# Designing a minibinder against a Patulibacter DUF2294 domain-containing protein

Target sequence: MPDRPHVPQQEISNRIAQLYKTRLGRGPTKVSTTIVGDLVVCVLEDTDTPFEETLLGLGAQDLVQEARSRFQLECTPELVAIVERATGRSVRVHVPGYRASLDAATEVFLLQDDALVGGPGVG

Starting binder: MEAVIDVRLPPAVARAIRELLEKGYDLQILPGPEYDPDGDLPEGVPPEVEVYLYPEDEEAQEILRRAAQ

The two are predicted to dock like this:
């Protein structure tokens, strides 16, 4: 019984925010998800933890960048599962992004091309 | 070294990003200067992003720029 329209972008945003809260200890204040063709782009705002803020104040930007990159890559299986469940499409590549100067993170996904139908028509 | 390229993400640019990822380029996609988290952009307008491309490579930058035209 379908009760409401399925909005993959909203489901992705909500679940990614919860994943960050669970795994990082702090969820973003806002997640915006855009789907363009085969690309899913999630922008997460205000994810810096107090520990990361302290390191940034000590000038350890490279350490924070590296740690966050590893954190996001470790989350790949759960992030991919969120996107695949919400879209019904398979994920080929997960591309994490983070810049402390923006206080923003991104989770970008390249989906499989499901439009490979018809093939060459030259029988 | 990395290159930073500002683009919007219409389907042609999304396909170019796919090509670069398949070729093994390491990249990040972050919000660009016109990104509006409050959603003031009209529906259907792709967001502007900054593509951070590593390593710096003129061919890869050309692929993105050509797709963005």
């Amino acid at each position: 019984m379908p009760d409401r329209p399925h909005v993959p972008q909203q489901e992705i945003s909500n679940r990614i925010a919860q994943l960050y809260k669970t795994r990082l200890g702090r969820g973003p204040t806002k997640v915006s998800t855009t789907i363009v063709g085969d690309l899913v782009v999630c922008v997460l705002e205000d994810t810096d933890t107090p520990f990361e803020e302290t390191l940034l104040g000590l000038g350890a930007q490279d350490l924070v960048q590296e740690a966050r990159s590893r954190f996001q890559l470790e989350c790949t299986p759960e992030l991919v599962a969120i996107v695949e469940r919400a879209t019904g499409r398979s994920v080929r590549v997960h591309v994490p992004g983070y810049r402390a100067s923006l206080d923003a993170a991104t989770e970008v996904f390249l989906l499989q091309d499901d439009a490979l139908v018809g093939g060459p028509g030259v029988g | 070294m990395e290159a930073v390229i500002d683009v919007r993400l219409p389907p042609a640019v999304a396909r170019a990003i796919r090509e670069l990822l398949e070729k093994g380029y390491d990249l990040q996609i972050l919000p660009g200067p016109e990104y509006d988290p409050d959603g003031d952009l009209p529906e259907g307008v792709p967001p502007e992003v900054e593509v951070y491309l590593y390593p710096e490579d003129e061919e890869a930058q050309e692929i993105l720029r050509r797709a963005a035209q």

Nothing here has been assayed: every structure and every effect on binding is a model's prediction.

## Step 1

Should we worry about Leu9Phe, Arg18Asn and Ile29Val together? Loop residue Leu9 rests on target Leu39. Arg18, in helix 1, forms salt bridges with target Asp38 and Asp113. Ile29, in strand 2, touches target Val108 and hydrogen-bonds through its backbone to Thr106.

Result: Yes, binding is predicted to worsen, so the starting design remains the parent. No reliable pose emerges. Losing the salt bridges may contribute, but the swaps cannot be separated.

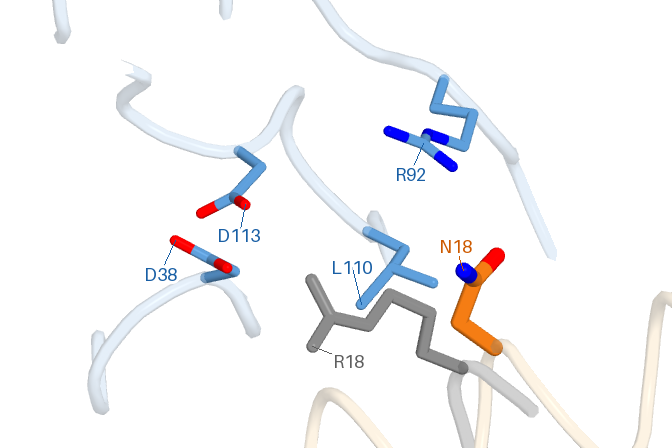
Arg18Asn near target Asp38, Arg92, Leu110 and Asp113, with the old side chain gray, the new one orange and target residues blue. In every panel, a dashed line is a polar contact in that particular model; the text follows the consensus of the predictions, so the two can differ.

## Step 2

How would Ala14Lys, Ile17Glu and Asp38Asn change the interaction? Ala14 and Ile17 pack from helix 1 onto target Leu39, while the binder's loop residue Asp38 grazes target Lys30.

Result: They are expected to weaken it, and the parent stays. The binder's placement becomes uncertain, possibly because charged side chains suit the greasy Leu39 poorly.

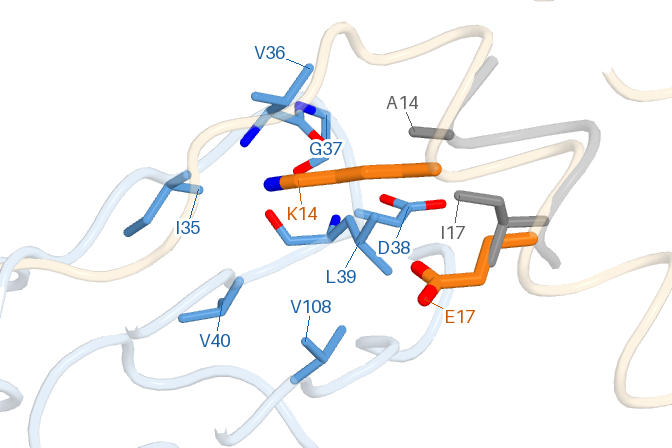
Ala14Lys and Ile17Glu laid onto the parent's pose, near target Val36, Leu39 and Val108.

## Step 3

Following Asp38Ser alone, how does the binder compare with its parent? This loop aspartate only brushes target Lys30.

Result: It is predicted to bind worse, with no dependable pose, and is set aside. So faint a contact hardly explains this. The aspartate might support the loop's shape or attract the lysine from a distance.

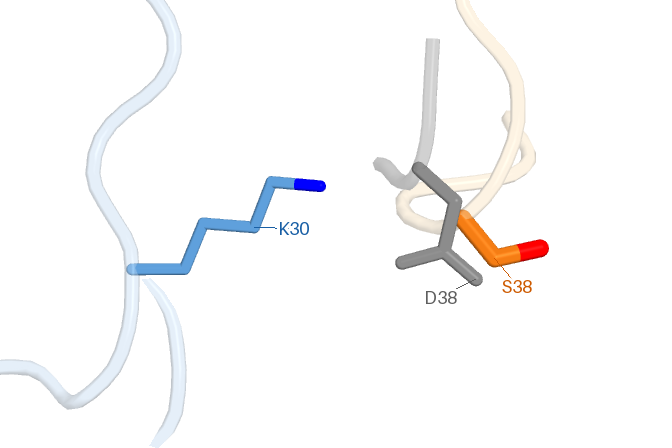
Asp38Ser laid onto the parent's pose, beside target Lys30.

## Step 4

Arg18Leu: keep or toss? Besides its salt bridges, binder Arg18 leans on target Leu110 and sits near the like-charged Arg92.

Result: Toss; predicted binding worsens, and the model cannot settle on a pose. Leucine is greasy enough for Leu110 but cannot pair with aspartates, which suggests that positive charge matters here.

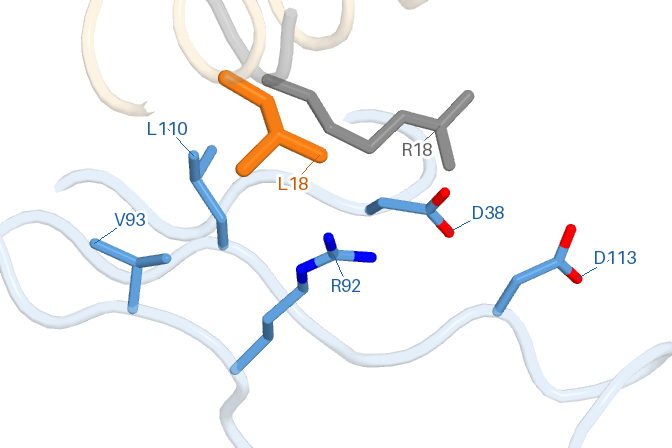
Arg18Leu among target Asp38, Arg92, Leu110 and Asp113.

## Step 5

Is Ala14Ser cause for concern? The alanine's methyl group lies against target Leu39.

Result: Yes, modelled binding weakens and the swap is dropped. No convincing complex forms. A hydroxyl is probably unwelcome on this nonpolar patch, and serine also favors helices less than alanine does.

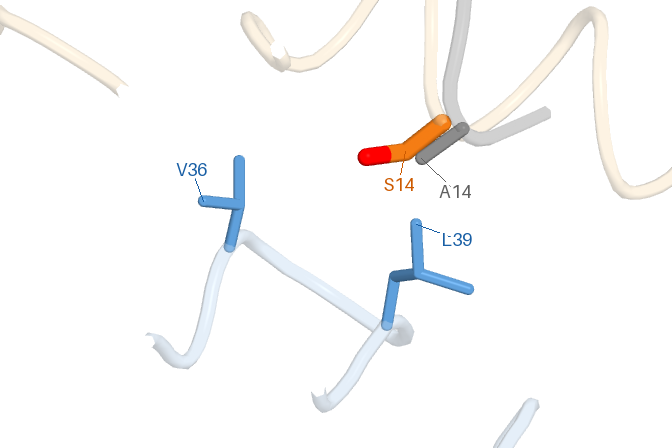
Ala14Ser beside target Val36 and Leu39.

## Step 6

What would Leu30Asp do to the interaction? From strand 2, binder Leu30 covers target Gly97, Tyr98, Arg99 and Leu102.

Result: It is predicted to weaken it, so leucine stays. The pose is unresolved. Despite the nearby positive Arg99, a short, charged side chain seems a poor substitute for leucine's packing.

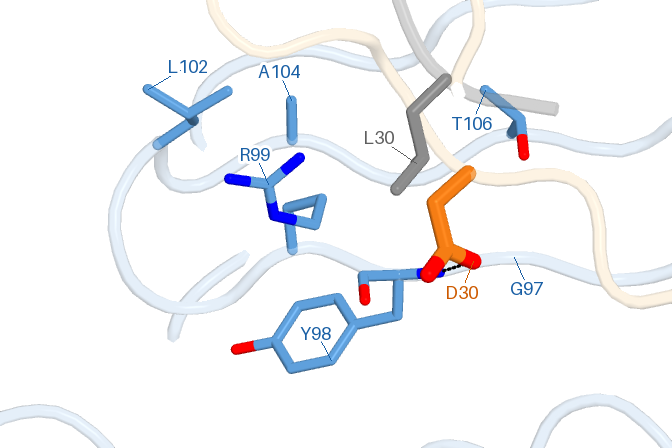
Leu30Asp with target Gly97, Tyr98, Arg99 and Leu102.

## Step 7

With Leu27Tyr, how does the binder measure up? Loop residue Leu27 makes glancing contact with target Val95 and Pro96.

Result: Its computed binding is worse, and the parent is retained. With no trustworthy pose, the cause is unclear, though leucine may help hold the binder's own fold.

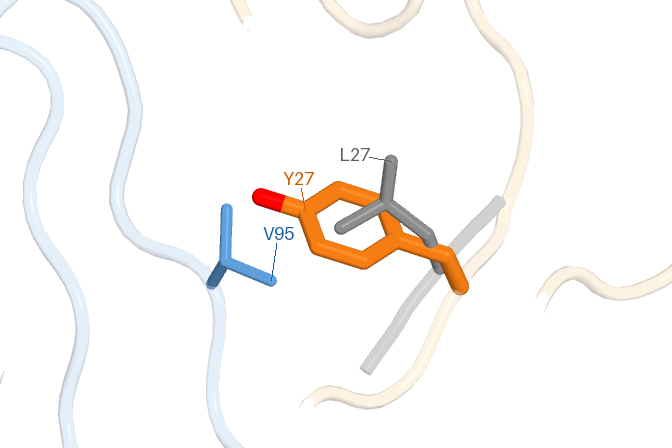
Leu27Tyr laid onto the parent's pose, near target Val95.

## Step 8

Pro10Thr: keep or toss? This proline, just before helix 1, skims target Val36.

Result: Keep; predicted binding improves greatly, making this the new parent. Thr10 still only skims Val36. Binder Pro37 trades target Glu45 for Ser32, Leu30 leaves target Tyr98, and Tyr35 loses its hydrogen bond to Ser32. These shifts do not explain the gain. Threonine often caps the start of a helix, so it may steady the binder itself.

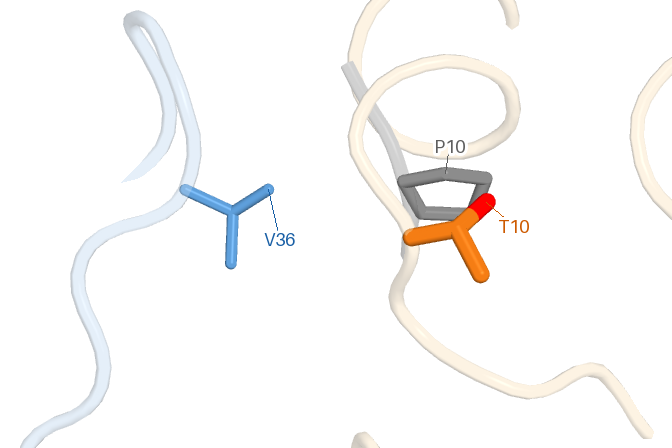
Pro10Thr beside target Val36.

## Step 9

Need we worry about Met1Ser, Asp40Ala and Leu41Gln? None of these binder loop residues touches the target consistently.

Result: Yes, binding is expected to suffer, so the parent stands. Gln41 grazes target Lys30 and Ser32, and Tyr35 reaches Glu45. However, binder Gln28 loses its hydrogen bond to target Tyr98's backbone, Leu30 leaves Thr106, and Pro37 leaves Ser32. Residues outside the interface may influence how others sit.

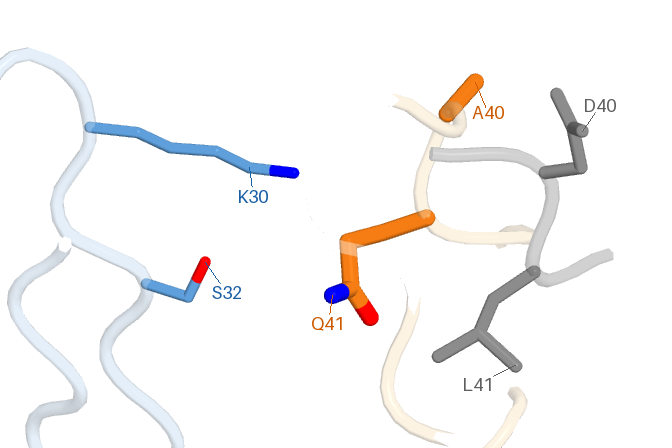
Leu41Gln and Asp40Ala near target Lys30 and Ser32, with the old binder laid onto the new pose.

## Step 10

How would Glu2Tyr, Leu27Glu and Leu30Val alter the interaction? Glu2, in strand 1, forms a salt bridge with target Arg99. Leu27 brushes target Val95, and Leu30 lies on Gly97, Arg99 and Thr106.

Result: They are predicted to weaken it severely and are discarded. No credible pose remains. Removing a charge pair, adding charge near a valine and shortening residue 30 could each contribute.

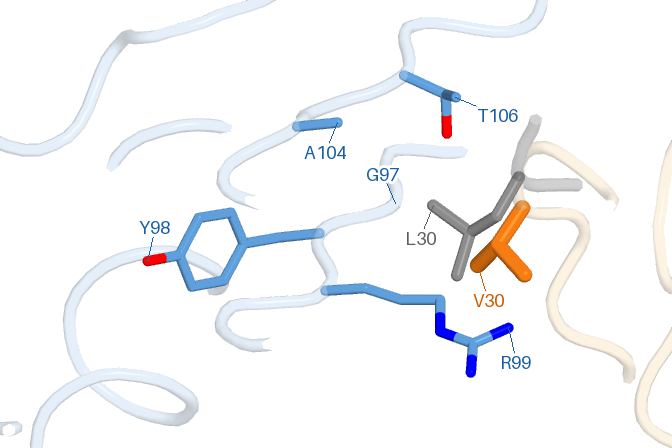
Leu30Val with target Gly97, Arg99 and Thr106.

## Step 11

After Tyr35Phe, how does the binder compare? This loop tyrosine rests on target Ser32 and Val43.

Result: It is predicted to bind comparably, and the parent keeps tyrosine. Phenylalanine holds the same contacts amid small shifts elsewhere, so the hydroxyl appears dispensable.

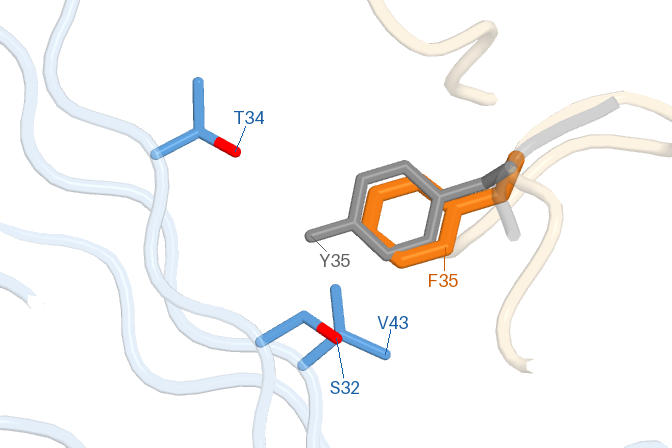
Tyr35Phe against target Ser32, Thr34 and Val43.

## Step 12

Arg18Lys, Leu20Ile and Pro37Ala: keep or toss? In this parent, Arg18 pairs with target Asp38, touches Leu110 and lies near Arg92. Leu20, also in helix 1, has no lasting target contact, and loop residue Pro37 sits on target Ser32.

Result: Keep; modelled binding improves, and all three swaps enter the parent. Lys18 bridges target Asp38 and Asp113 and retains Leu110, without the close approach to Arg92. Ala37 makes backbone hydrogen bonds to target Lys30 and Ser32 and packs on Lys30 and Glu45. Ile20 stays out of the interface. Better charge pairing and loop contact plausibly outweigh losses at binder Glu2 and Gln28, though no swap can be credited alone.

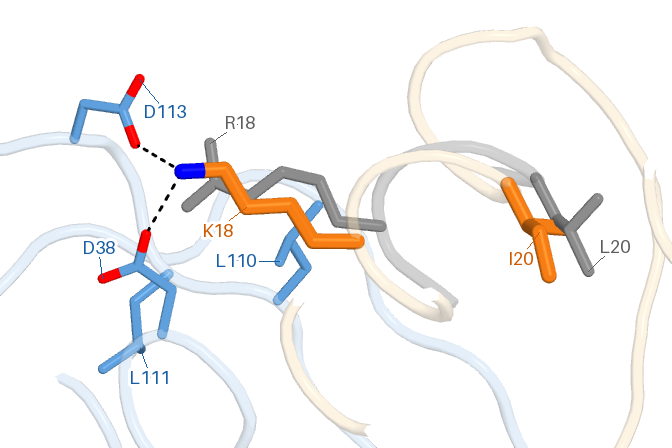
Arg18Lys and Leu20Ile, with target Asp38, Leu110 and Asp113.

## Step 13

Should Lys18Glu, Leu21Ala and Pro47Leu worry us? Lys18 pairs with the target's aspartates, its helix neighbor Leu21 covers target Val95 and Leu110, and loop residue Pro47 rests on target Thr34.

Result: Yes, predicted binding falls sharply, and the parent stays. Glu18 gains a salt bridge to target Arg92 but faces the like-charged Asp38. Ala21 barely reaches target Val93, and Leu47 only grazes Thr34 and Val41. Repulsion and lost packing probably share the blame.

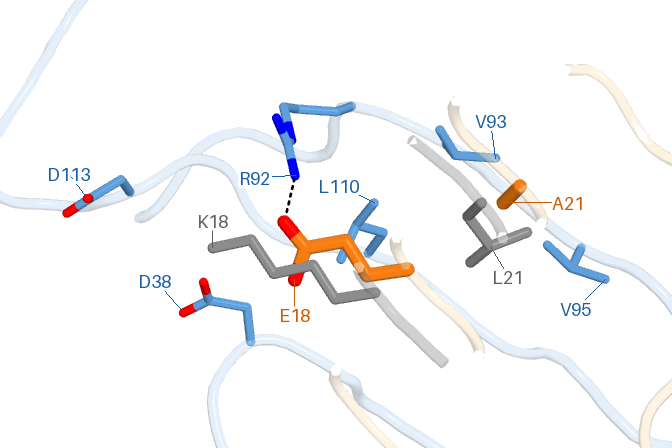
Lys18Glu and Leu21Ala among target Asp38, Arg92, Val95, Leu110 and Asp113.

## Step 14

How would Pro11Leu, Leu30Ile and Tyr35Ile affect the interaction? Pro11, in helix 1, touches target Val36. Leu30 now spans target Gly97, Tyr98 and Arg99, and Tyr35 covers Ser32 and Val43.

Result: They are expected to weaken it greatly and are not adopted. Leu11 keeps Val36, but Ile30 loses Tyr98 and Ile35 loses Ser32. Binder Pro31 and Val49 gain contacts, apparently without compensating. Shape seems to matter as well as greasiness.

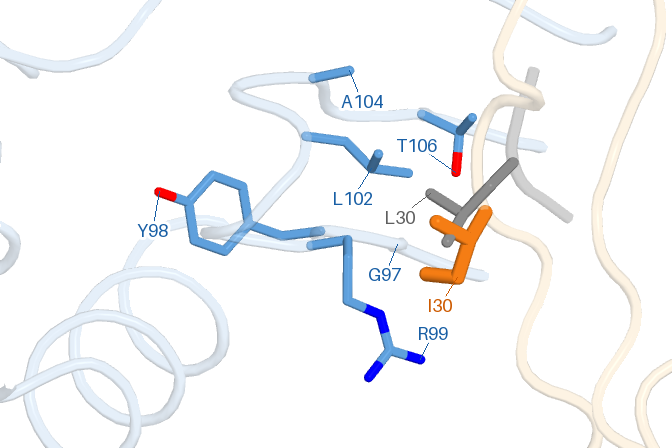
Leu30Ile with target Gly97, Tyr98 and Arg99.

## Step 15

Following Leu30His, Tyr35Leu and Asp38Trp, how does the binder fare? Leu30 lies along target Gly97 to Arg99, Tyr35 sits on Ser32 and Val43, and binder Asp38 brushes target Lys30.

Result: It is predicted to bind far worse, so the parent holds. His30 loses Arg99. Trp38 occupies target Ser32, Val41 and Val43, while Leu35 shifts to Glu45 and Ala37 loses its hydrogen bond to Lys30. The bulky tryptophan may displace its loop neighbors, though its effect is not isolated.

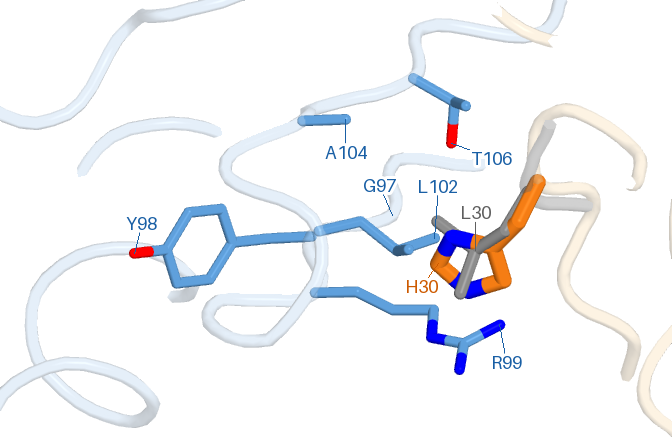
Leu30His with target Gly97, Tyr98 and Arg99.

## Step 16

Asp40Ala alone: keep or toss? This binder loop residue has no stable contact with the target.

Result: Either; predicted binding is about the same, and the parent keeps aspartate. Ala40 also stays clear of the target, with minor rearrangements elsewhere. This hints that the other swaps caused the loss in step 9, although the parent differed then.

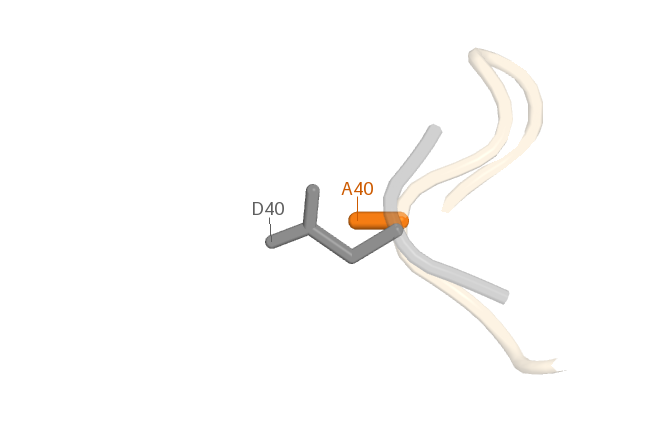
Asp40Ala, with no target residue close enough to be drawn.

## What this target wants

The best design comes from step 12 and carries Pro10Thr, Arg18Lys, Leu20Ile and Pro37Ala. It is predicted to bind far better than the start, with a confidently modelled interface.

Final sequence: MEAVIDVRLTPAVARAIKEILEKGYDLQILPGPEYDADGDLPEGVPPEVEVYLYPEDEEAQEILRRAAQ

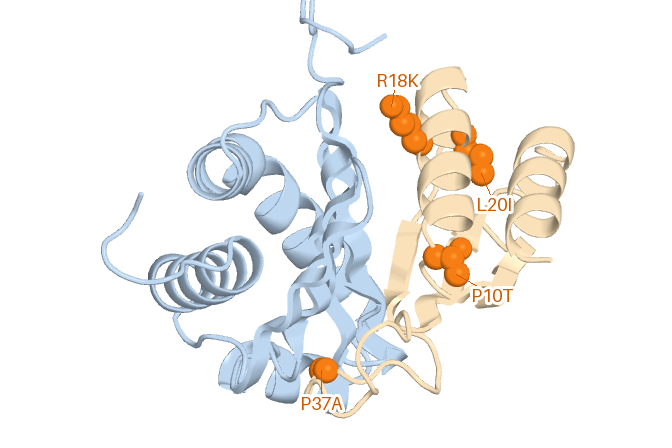
The whole final complex, with the target pale blue, the binder pale orange and side chains that differ from the start as orange spheres.

Along helix 1, the predictions favor nonpolar side chains: Ala14 and Ile17 on target Leu39, and Leu21 on Val95 and Leu110. They favor positive charge at binder position 18, facing target Asp38 and Asp113, while binder Glu22 pairs with Arg92. Threonine just before the helix gives the largest predicted gain, perhaps indirectly.

In strand 2, binder Ile29 hydrogen-bonds through its backbone to target Thr106, Leu30 covers Gly97 to Arg99, and Pro31 rests on Val43 and Ala104. In the following loop, the predictions favor tyrosine or phenylalanine at 35 over target Ser32 and Val43, with Ala37's backbone bonded to Lys30 and Ser32.

They argue against polar residues at binder position 14, neutral or acidic ones at 18, and replacing Leu30. Even the lightly touching binder residues Leu27 and Asp38 look best left alone, since every variant that changes them is predicted to bind worse.